# Redesigning a Two-Helix Binder for a HEAT Repeat Protein, One Substitution at a Time

The target is a HEAT repeat domain-containing protein from a Clostridiaceae bacterium.

Target sequence: MFRITTEKIEKWKSKNNVDKILKAMNYKDSSIRLAAIKAAGTMKNEQLLNTLILFLRDDPDPTIRLNAAEALGKMGVARSQDHLAYVGENDTDEKVREKAMEATKEIIAKKMQTEE

Starting binder: SKKEAEIKAQVSIYNILLKVLPILKEEIKERIVKYKQKLKDAQEAYAAGIDPEENKKLVAKNKRRVKSLYEQLAMAKGAIIETTAKKIATENQ

Here is the predicted structure of the unmutated complex.
């Protein structure tokens, strides 16, 4: 049986192995999922972006939603901005709202810098 | 209705933008003050003959940074105006 460890996640991140990171984001162990979510935020990729947005919007665990918001802010892709803003106003968890608002600001700031 | 829920969701997005944009504007203003001082310091060091090649490069770098920050400030101010107008228009649908 194959086990995913945080050490493997770091290796896959450094090698830009998107498929392995995607599998880890859906792993049964929540600590492994969180590590994969954090790694995904450093790896600009459309499939990782889509998965992070789904976690932000739909995951019942506020810890997962909070980490998805942080990862999306670090990834900095403009398409996540409205999802983060909506969550920043409407999420039931105060810490998720705060992180999503912070991530929204981070993306807007990055857009202003890159439009030069 | 579905239309009403969609309008409320869009207004929610504008509400967050109107909370965030003024904070960003003030952060940009603070950076302008900082980098104007760094520019002034580099100009004075260059004029005094202190590390002239390095300080000439710092003058050019800080001039570009200050110009970029003023452009970002204008964008933040414009975004506040635009988002305010979009919120009002959306609320009146």
């Amino acid at each position: 049986m194959f086990r995913i460890t945080t050490e493997k996640i770091e290796k896959w991140k450094s090698k830009n192995n998107v498929d392995k990171i995607l599998k880890a984001m859906n792993y049964k162990d929540s600590s492994i999922r969180l590590a994969a979510i954090k790694a995904a935020g450093t790896m600009k990729n459309e499939q990782l972006l889509n998965t992070l947005i789904l976690f932000l919007r739909d995951d019942p665990d506020p810890t997962i939603r909070l980490n998805a918001a942080e990862a999306l802010g670090k990834m900095g892709v403009a398409r996540s901005q409205d999802h983060l803003a909506y969550v920043g106003e409407n999420d039931t968890d105060e810490k998720v709202r705060e992180k999503a608002m912070e991530a929204t600001k981070e993306i807007i700031a990055k857009k202003m810098q890159t439009e030069e | 209705s579905k239309k009403e829920a969609e309008i409320k969701a869009q207004v929610s997005i504008y509400n967050i933008l109107l909370k965030v944009l003024p904070i960003l504007k003030e952060e940009i203003k603070e950076r302008i003050v900082k980098y104007k001082q760094k520019l002034k310091d580099a100009q004075e060091a260059y004029a005094a003959g202190i590390d002239p090649e390095e300080n000439k490069k710092l003058v050019a770098k800080n001039k570009r940074r200050v110009k970029s920050l003023y452009e970002q400030l204008a964008m933040a101010k414009g975004a506040i105006i635009e988002t305010t107008a979009k919120k009002i228009a959306t609320e009146n649908q």

Both the complexes and the binding outcomes described here are computed, by scoring interfaces that a model generated, and nothing was measured in a lab.

## I81A

Is the I81A candidate, a substitution on the binder's helix 2, likely to gain or lose affinity for the target?

Prediction: likely neither; affinity should hold at about the parent's level, the parent here being the starting binder. I81 has no lasting contact with the target, and neither does A81. Trimming a large greasy side chain to a methyl group therefore takes nothing away from the interface. The parent stays as it is.

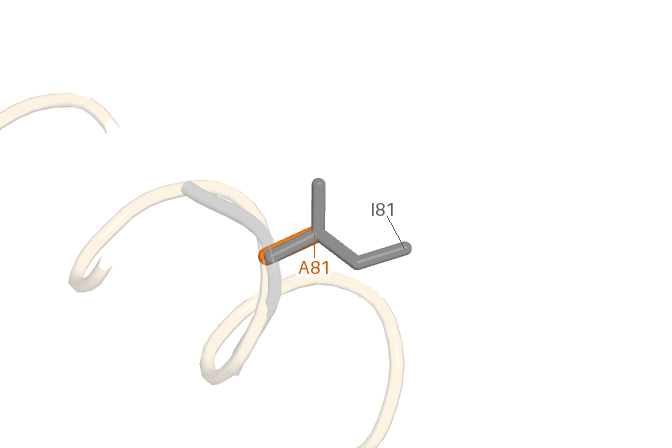
Close-up of I81A, with the old side chain in gray and the new one in orange; no target residue (blue) is close enough to be drawn. Only one of the repeated predictions is pictured each time, with dashes for its possible hydrogen bonds; the description keeps to bonds found in a majority of the models.

## I13N

Should we expect the I13N candidate, changed on helix 1, to bind the target worse than the parent?

Prediction: yes, far worse. In the parent, I13 rests against D82, A85 and Y86 of the target. With N13 the model no longer settles on a trustworthy placement, so there are no new contacts to read. A likely reason is that asparagine is polar and gives up the greasy surface that isoleucine offers A85 and Y86. The substitution is dropped.

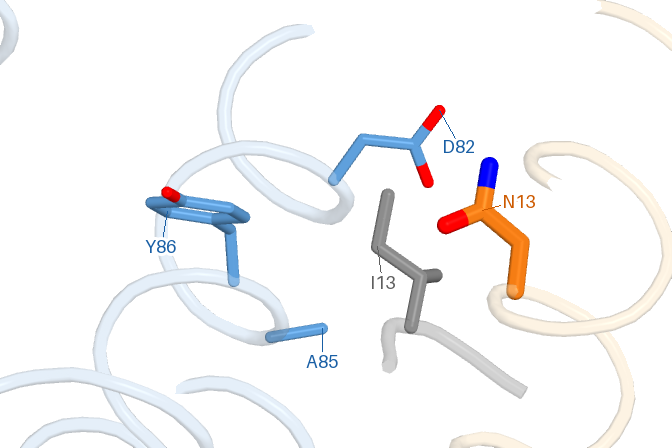
Close-up of I13N beside target residues D82, A85 and Y86.

## K19I with P22G

Will K19I and P22G, both on helix 1, let the binder engage the target more strongly?

Prediction: no, much less strongly. The parent's K19 forms a salt bridge with the target's E89 and also lies against M101. P22 has no lasting target contact. The modelled complex loses its reliable pose when both change. Isoleucine carries no charge to pair with E89, which may be part of the problem, but glycine can also loosen a helix, and this pair can't separate the two effects. The parent is kept.

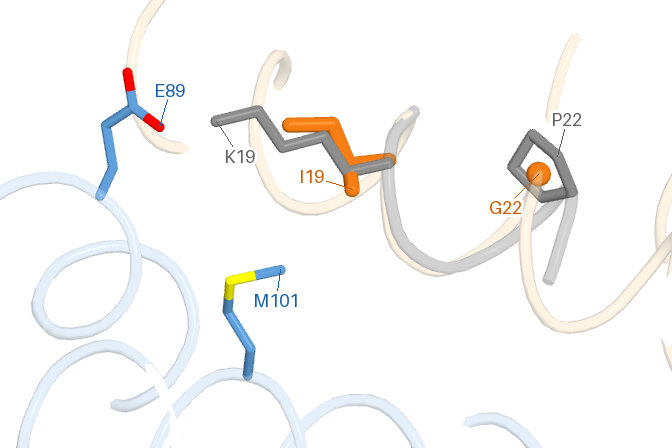
Close-up of K19I and P22G, with target residues E89 and M101.

## N15E

Does N15E, on helix 1, leave binding unchanged?

Prediction: no, binding goes down, and by a lot. N15 sits at the edge of the interface, with only a glancing contact to the target's E89. The E15 candidate has no dependable pose. The plausible explanation is charge: glutamate brings a second negative group close to E89, and like charges repel. The parent again stands.

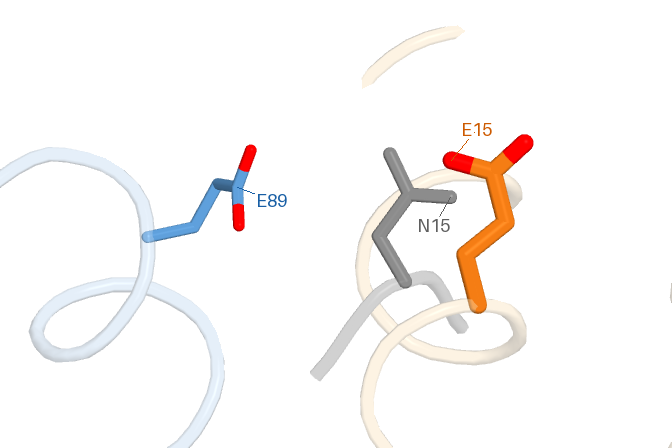
Close-up of N15E near target residue E89.

## S68W

Does S68W, on helix 2, raise, lower or preserve binding to the target?

Prediction: it lowers it, by a large margin. S68 makes a hydrogen bond to E116, near the end of the target chain. W68 loses that bond but lies against Q113 and hydrogen-bonds to T114, so on paper it swaps one set of contacts for another. The contacts alone don't account for so large a drop. Tryptophan's bulk, where a small serine used to sit, may be hard to accommodate. The substitution is not carried forward.

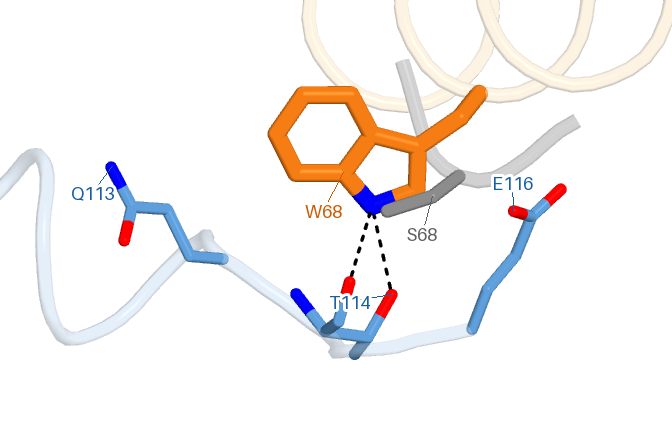
Close-up of S68W, with target residues Q113, T114 and E116.

## L17Y with M75F

Is the candidate with L17Y on helix 1 and M75F on helix 2 likely to gain or lose affinity for the target?

Prediction: likely to gain affinity. L17 has only marginal contact with Q81, T104 and I108. Y17 hydrogen-bonds to Q81 and D82 and lies against Q81, A85, T104 and I108. At position 75, phenylalanine keeps methionine's contact with M112. Nearby, I16 gains T104 and L24 gains K105. Tyrosine can offer both a broad ring and a polar hydroxyl, which suits this mixed patch, though the pair was tested together and the credit can't yet be divided. Both substitutions enter the new parent.

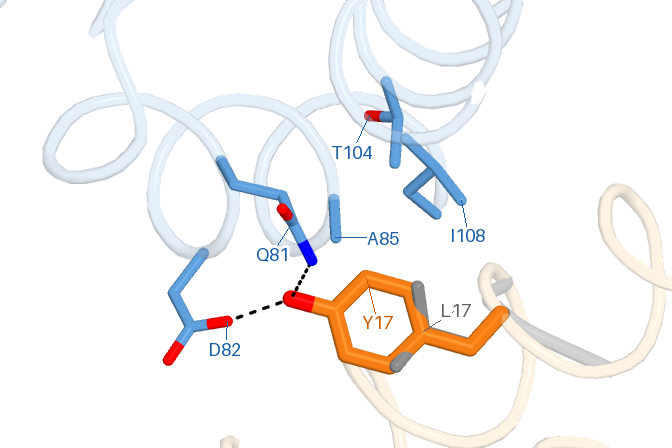
Close-up of L17Y among target residues Q81, D82, A85, T104 and I108.

## Y46F

Should the Y46F candidate, changed on helix 1, bind the target worse than the parent?

Prediction: no, about the same. Residue 46 has no lasting target contact as tyrosine or as phenylalanine, so removing its hydroxyl costs nothing directly. One thing does shift: the hydrogen bond between S68 and the target's E116 disappears from the model, yet predicted binding holds. The parent remains unchanged.

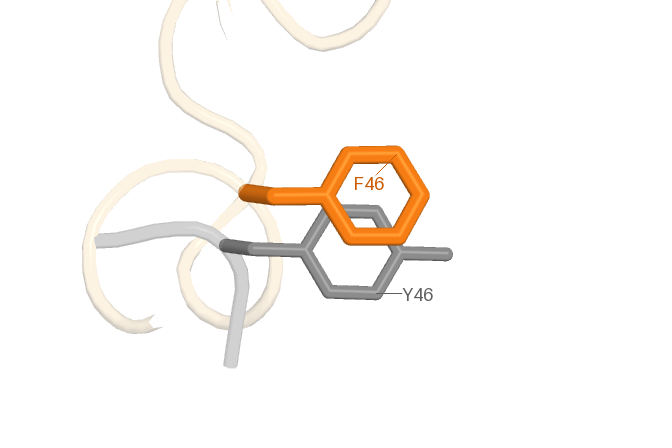
Close-up of Y46F; no target residue is close enough to be drawn.

## Q37A

Will Q37A, on helix 1, let the binder engage the target more strongly?

Prediction: no, about as strongly as before. Q37 has no lasting contact with the target, and A37 has none either. Swapping a polar side chain for a small one here leaves the modelled interface with nothing to lose or gain. The parent stays.

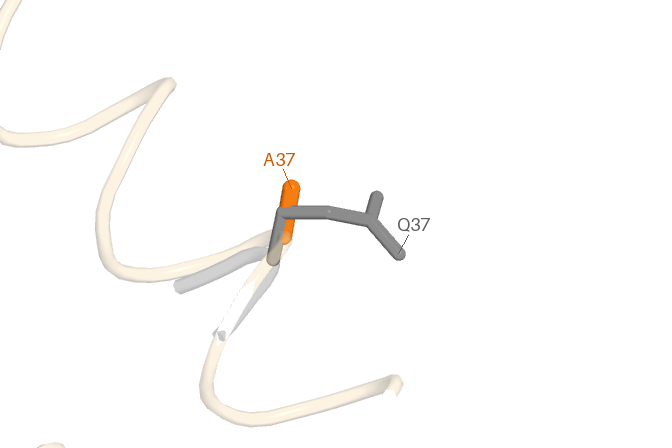
Close-up of Q37A; no target residue is close enough to be drawn.

## E27A with L69G

Does combining E27A on helix 1 with L69G on helix 2 leave binding unchanged?

Prediction: no, binding goes down. The parent's E27 forms a salt bridge with K105 of the target, and A27 has no lasting contact at all. L69 doesn't touch the target steadily before or after. Losing a charge pair is a reasonable suspect, but glycine may also weaken helix 2, so the blame stays shared. Neither substitution is kept.

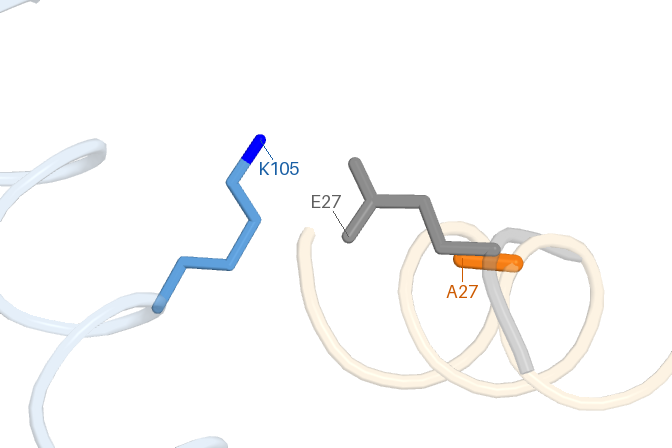
Close-up of E27A, with target residue K105.

## I13F with Y17T

Do I13F and Y17T, together on helix 1, raise, lower or preserve binding to the target?

Prediction: they lower it, by a large margin. F13 still reaches D82 and A85 and adds Q81, but loses Y86. T17 keeps only faint contact with Q81 and I108, where Y17 had hydrogen bonds and a broad contact surface. S12 picks up Y86 and N15 picks up E89, while K19 loses its salt bridge with E89 and V20 loses M101. Threonine is probably too small to replace the tyrosine ring, but the part played by I13F is unresolved. The parent is retained.

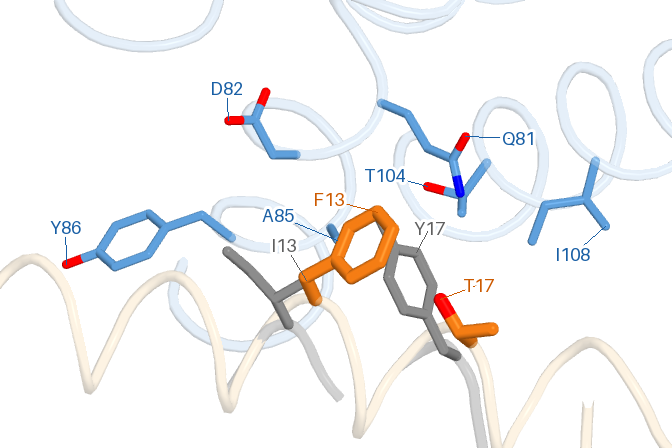
Close-up of I13F and Y17T, with target residues Q81, D82, A85, Y86, T104 and I108.

## I16M

Is the I16M candidate, changed on helix 1, likely to gain or lose affinity for the target?

Prediction: likely to gain affinity. M16 keeps the contacts that I16 made with A85, G88, E89 and M101 but gives up T104. Elsewhere, K19 loses its contact with M101, and S68 no longer hydrogen-bonds to E116. Counting contacts would not have forecast a gain. Methionine's flexible, unbranched chain may simply fit this spot more comfortably, but that is a guess. I16M joins the parent.

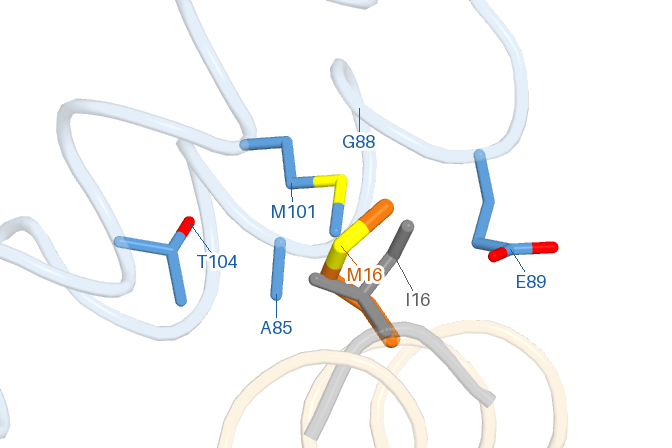
Close-up of I16M, with target residues A85, G88, E89, M101 and T104.

## L24N with F75Y

Should the candidate carrying L24N on helix 1 and F75Y on helix 2 bind the target worse than the parent?

Prediction: yes, far worse. L24 lies against K105, I108, A109 and M112 of the target, and F75 meets M112 as well. The model finds no reliable pose for the pair. Asparagine is a poor match for the greasy side chains of I108 and M112, so L24N could well do much of the damage, but F75Y was never tried separately. Both are discarded.

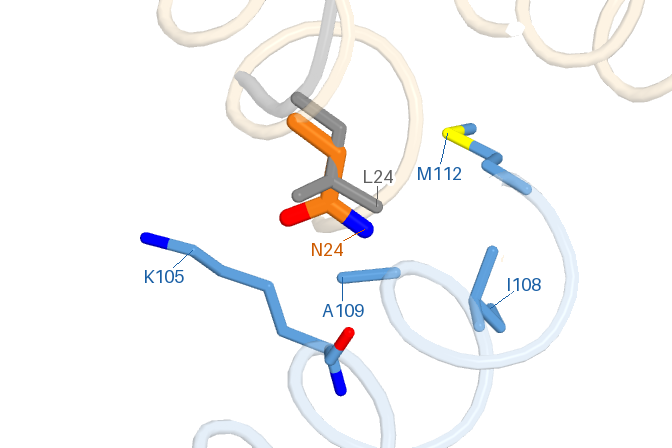
Close-up of L24N, laid onto the earlier design's pose, with target residues K105, I108, A109 and M112.

## M16F

Will M16F, on helix 1, let the binder engage the target more strongly?

Prediction: no, less strongly. F16 holds on to A85, G88, E89 and M101 and adds T104. Y17 also gains a hydrogen bond to the backbone of Q81, and L21 gains I108. Against that, S12 loses its contact with E89, I13 loses A85 and L24 loses A109. A stiff, bulky ring may be nudging its neighbors out of place, so that local gains are paid for elsewhere. M16 remains in the parent.

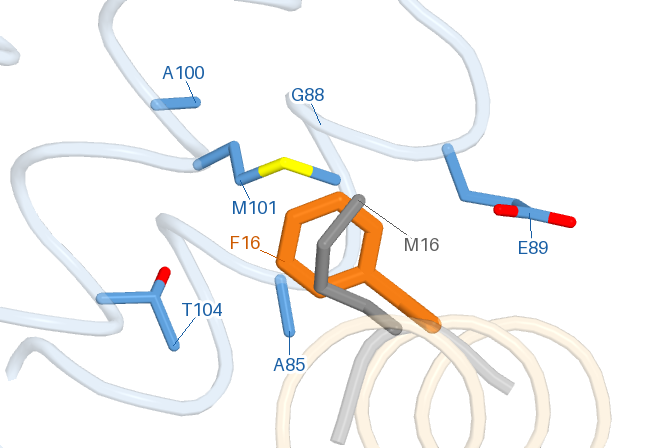
Close-up of M16F, with target residues A85, G88, E89, A100, M101 and T104.

## A9L with Y17H

Does putting A9L and Y17H together on helix 1 leave binding unchanged?

Prediction: no, binding goes down. L9 rests against Y86 of the target, just as A9 does. H17 keeps a hydrogen bond to Q81 but loses the one to D82, along with the contacts to A85, T104 and I108. N15 gains E89. Histidine's smaller ring covers less of the surface than tyrosine's, a likely factor, though this pair can't say whether A9L helps or hurts. The parent is unchanged.

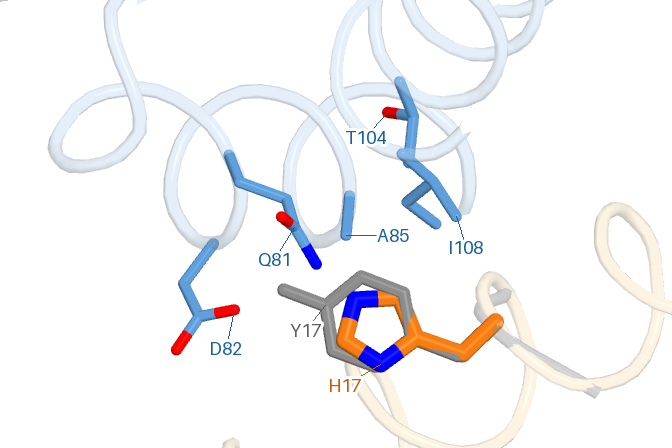
Close-up of Y17H, with target residues Q81, D82, A85, T104 and I108.

## E26K

Does E26K, on helix 1, raise, lower or preserve binding to the target?

Prediction: it preserves it. Residue 26 makes no lasting contact with the target as glutamate or as lysine. Even a full reversal of charge seems to matter little at a position facing no particular partner. The parent carries on without it.

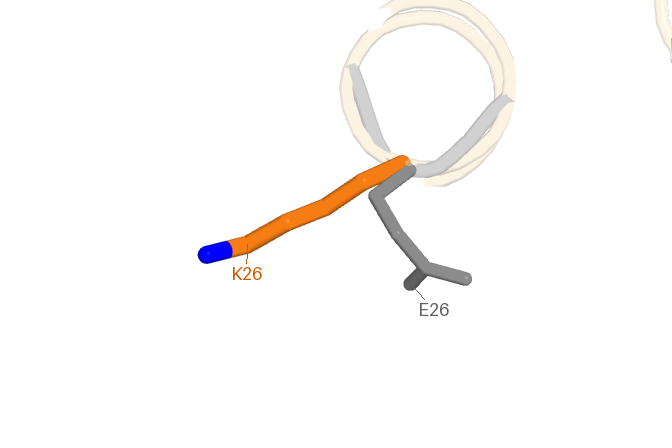
Close-up of E26K; no target residue is close enough to be drawn.

## I28T with I50V

Is the candidate with I28T on helix 1 and I50V in the loop likely to gain or lose affinity for the target?

Prediction: likely to gain affinity. The contacts don't explain why. Residue 28 only grazes M112 of the target, as isoleucine and as threonine alike, and residue 50 has no lasting target contact in either form. The benefit might come from within the binder itself, but nothing here shows that, or which substitution matters. Both are carried into the new parent.

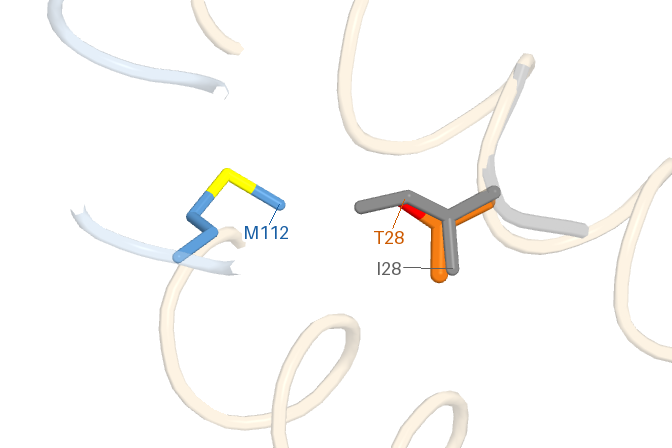
Close-up of I28T near target residue M112.

## Y17H alone

Should the Y17H candidate, with no other change, bind the target worse than the parent?

Prediction: yes, worse. H17 keeps side-chain hydrogen bonds to Q81 and D82 but loses the bond to D82's backbone and the close contact with Q81, A85, T104 and I108. Since polar contacts largely survive, the smaller ring's reduced coverage is the likelier cause. With no partner substitution this time, the drop belongs to Y17H itself. Tyrosine stays.

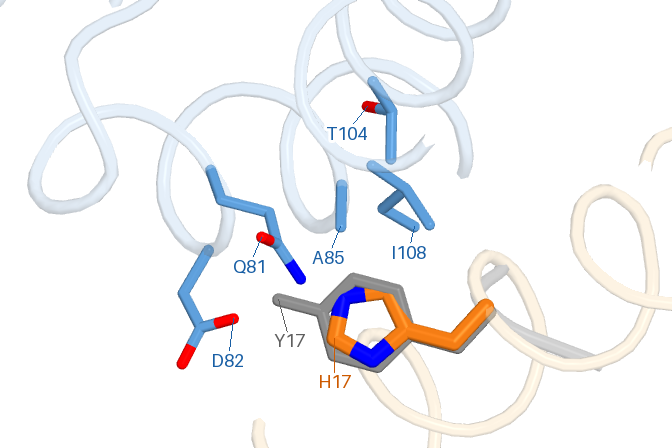
Close-up of Y17H as a single substitution, with target residues Q81, D82, A85, T104 and I108.

## Y17R

Will Y17R, on helix 1, let the binder engage the target more strongly?

Prediction: no, much less strongly. R17 forms a salt bridge with D82, an apparently sensible pairing of opposite charges. It replaces everything else Y17 provided: the hydrogen bond to Q81 and the contacts with A85, T104 and I108. One charge pair probably doesn't repay the loss of the aromatic ring. The parent keeps Y17.

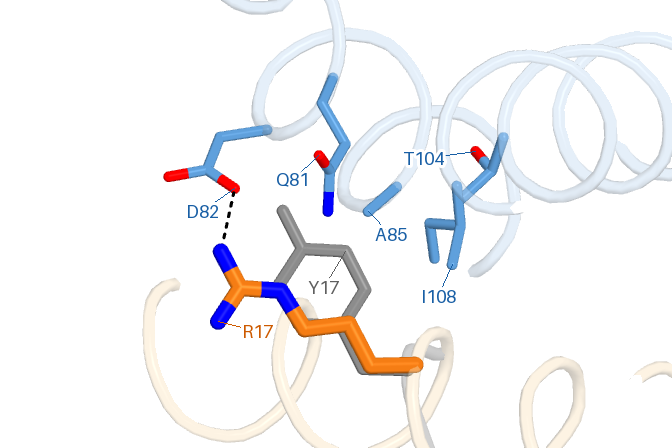
Close-up of Y17R, with target residues Q81, D82, A85, T104 and I108.

## E27V with R31D

Does combining E27V and R31D, both on helix 1, leave binding unchanged?

Prediction: no, binding goes down sharply. V27 loses the salt bridge with K105 and lies against M101 instead. R31's slight contact with Q113 vanishes in D31. The whole binder also adopts a different pose, so residue-by-residue comparison is risky. Valine can't pair with K105's charge, which may contribute, but the two substitutions can't be untangled. The parent is kept.

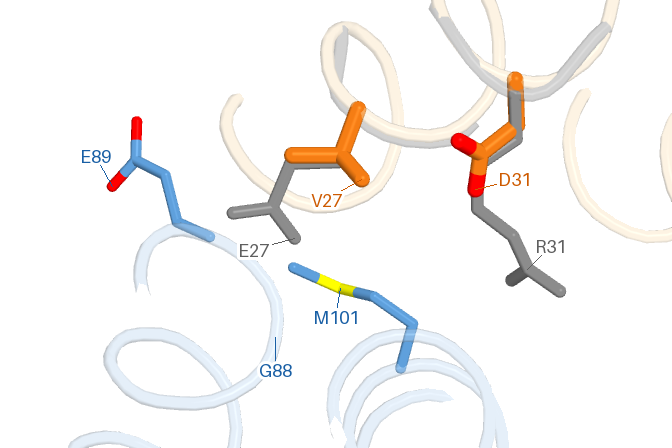
Close-up of E27V and R31D, with the old binder laid onto the new pose and target residues G88, E89 and M101.

## The final design

The best design carries I16M, L17Y, I28T, I50V and M75F, and is predicted to bind far better than the starting binder.

Final binder: SKKEAEIKAQVSIYNMYLKVLPILKEETKERIVKYKQKLKDAQEAYAAGVDPEENKKLVAKNKRRVKSLYEQLAFAKGAIIETTAKKIATENQ

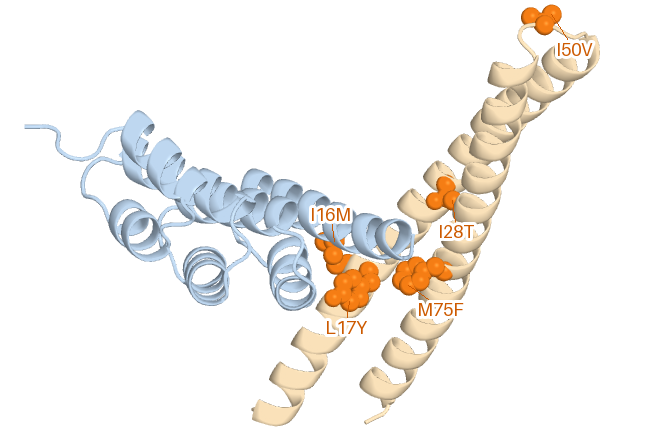
The whole final complex, with the target in pale blue, the binder in pale orange and the side chains that differ from the start as orange spheres.

## What this target wants from a binder

The predictions favor a helix 1 that lies along two stretches of the target, Q81 to N90 and M101 to M112, with helix 2 adding contacts near M112.

Position 17 gives the clearest lesson. It favors tyrosine, which combines a broad ring with hydrogen bonding. Histidine and arginine each do worse as single changes, even though both keep a polar link to the target. Threonine also fares badly, though alongside I13F.

Position 13 needs a greasy side chain against A85 and Y86, and asparagine alone is heavily penalized. Position 16 prefers methionine to either isoleucine or phenylalanine, so filling more space is not automatically better. Position 24 probably wants to stay greasy near I108 and M112, but its only test included F75Y. Phenylalanine at 75 arrived with L17Y, so its own value is uncertain.

Charge matters at the rim. K19 facing E89 and E27 facing K105 look worth keeping, although every direct test of them came with a second change. Avoid adding negative charge at position 15, close to E89, and avoid tryptophan at 68. The hydrogen bond from S68 to E116 seems dispensable, since it disappeared in candidates that held or improved.

Positions 26, 37, 46 and 81, away from the target, tolerate the substitutions tried. Yet I28T with I50V improved the prediction without a visible change in contacts, a reminder that the interface doesn't tell the whole story.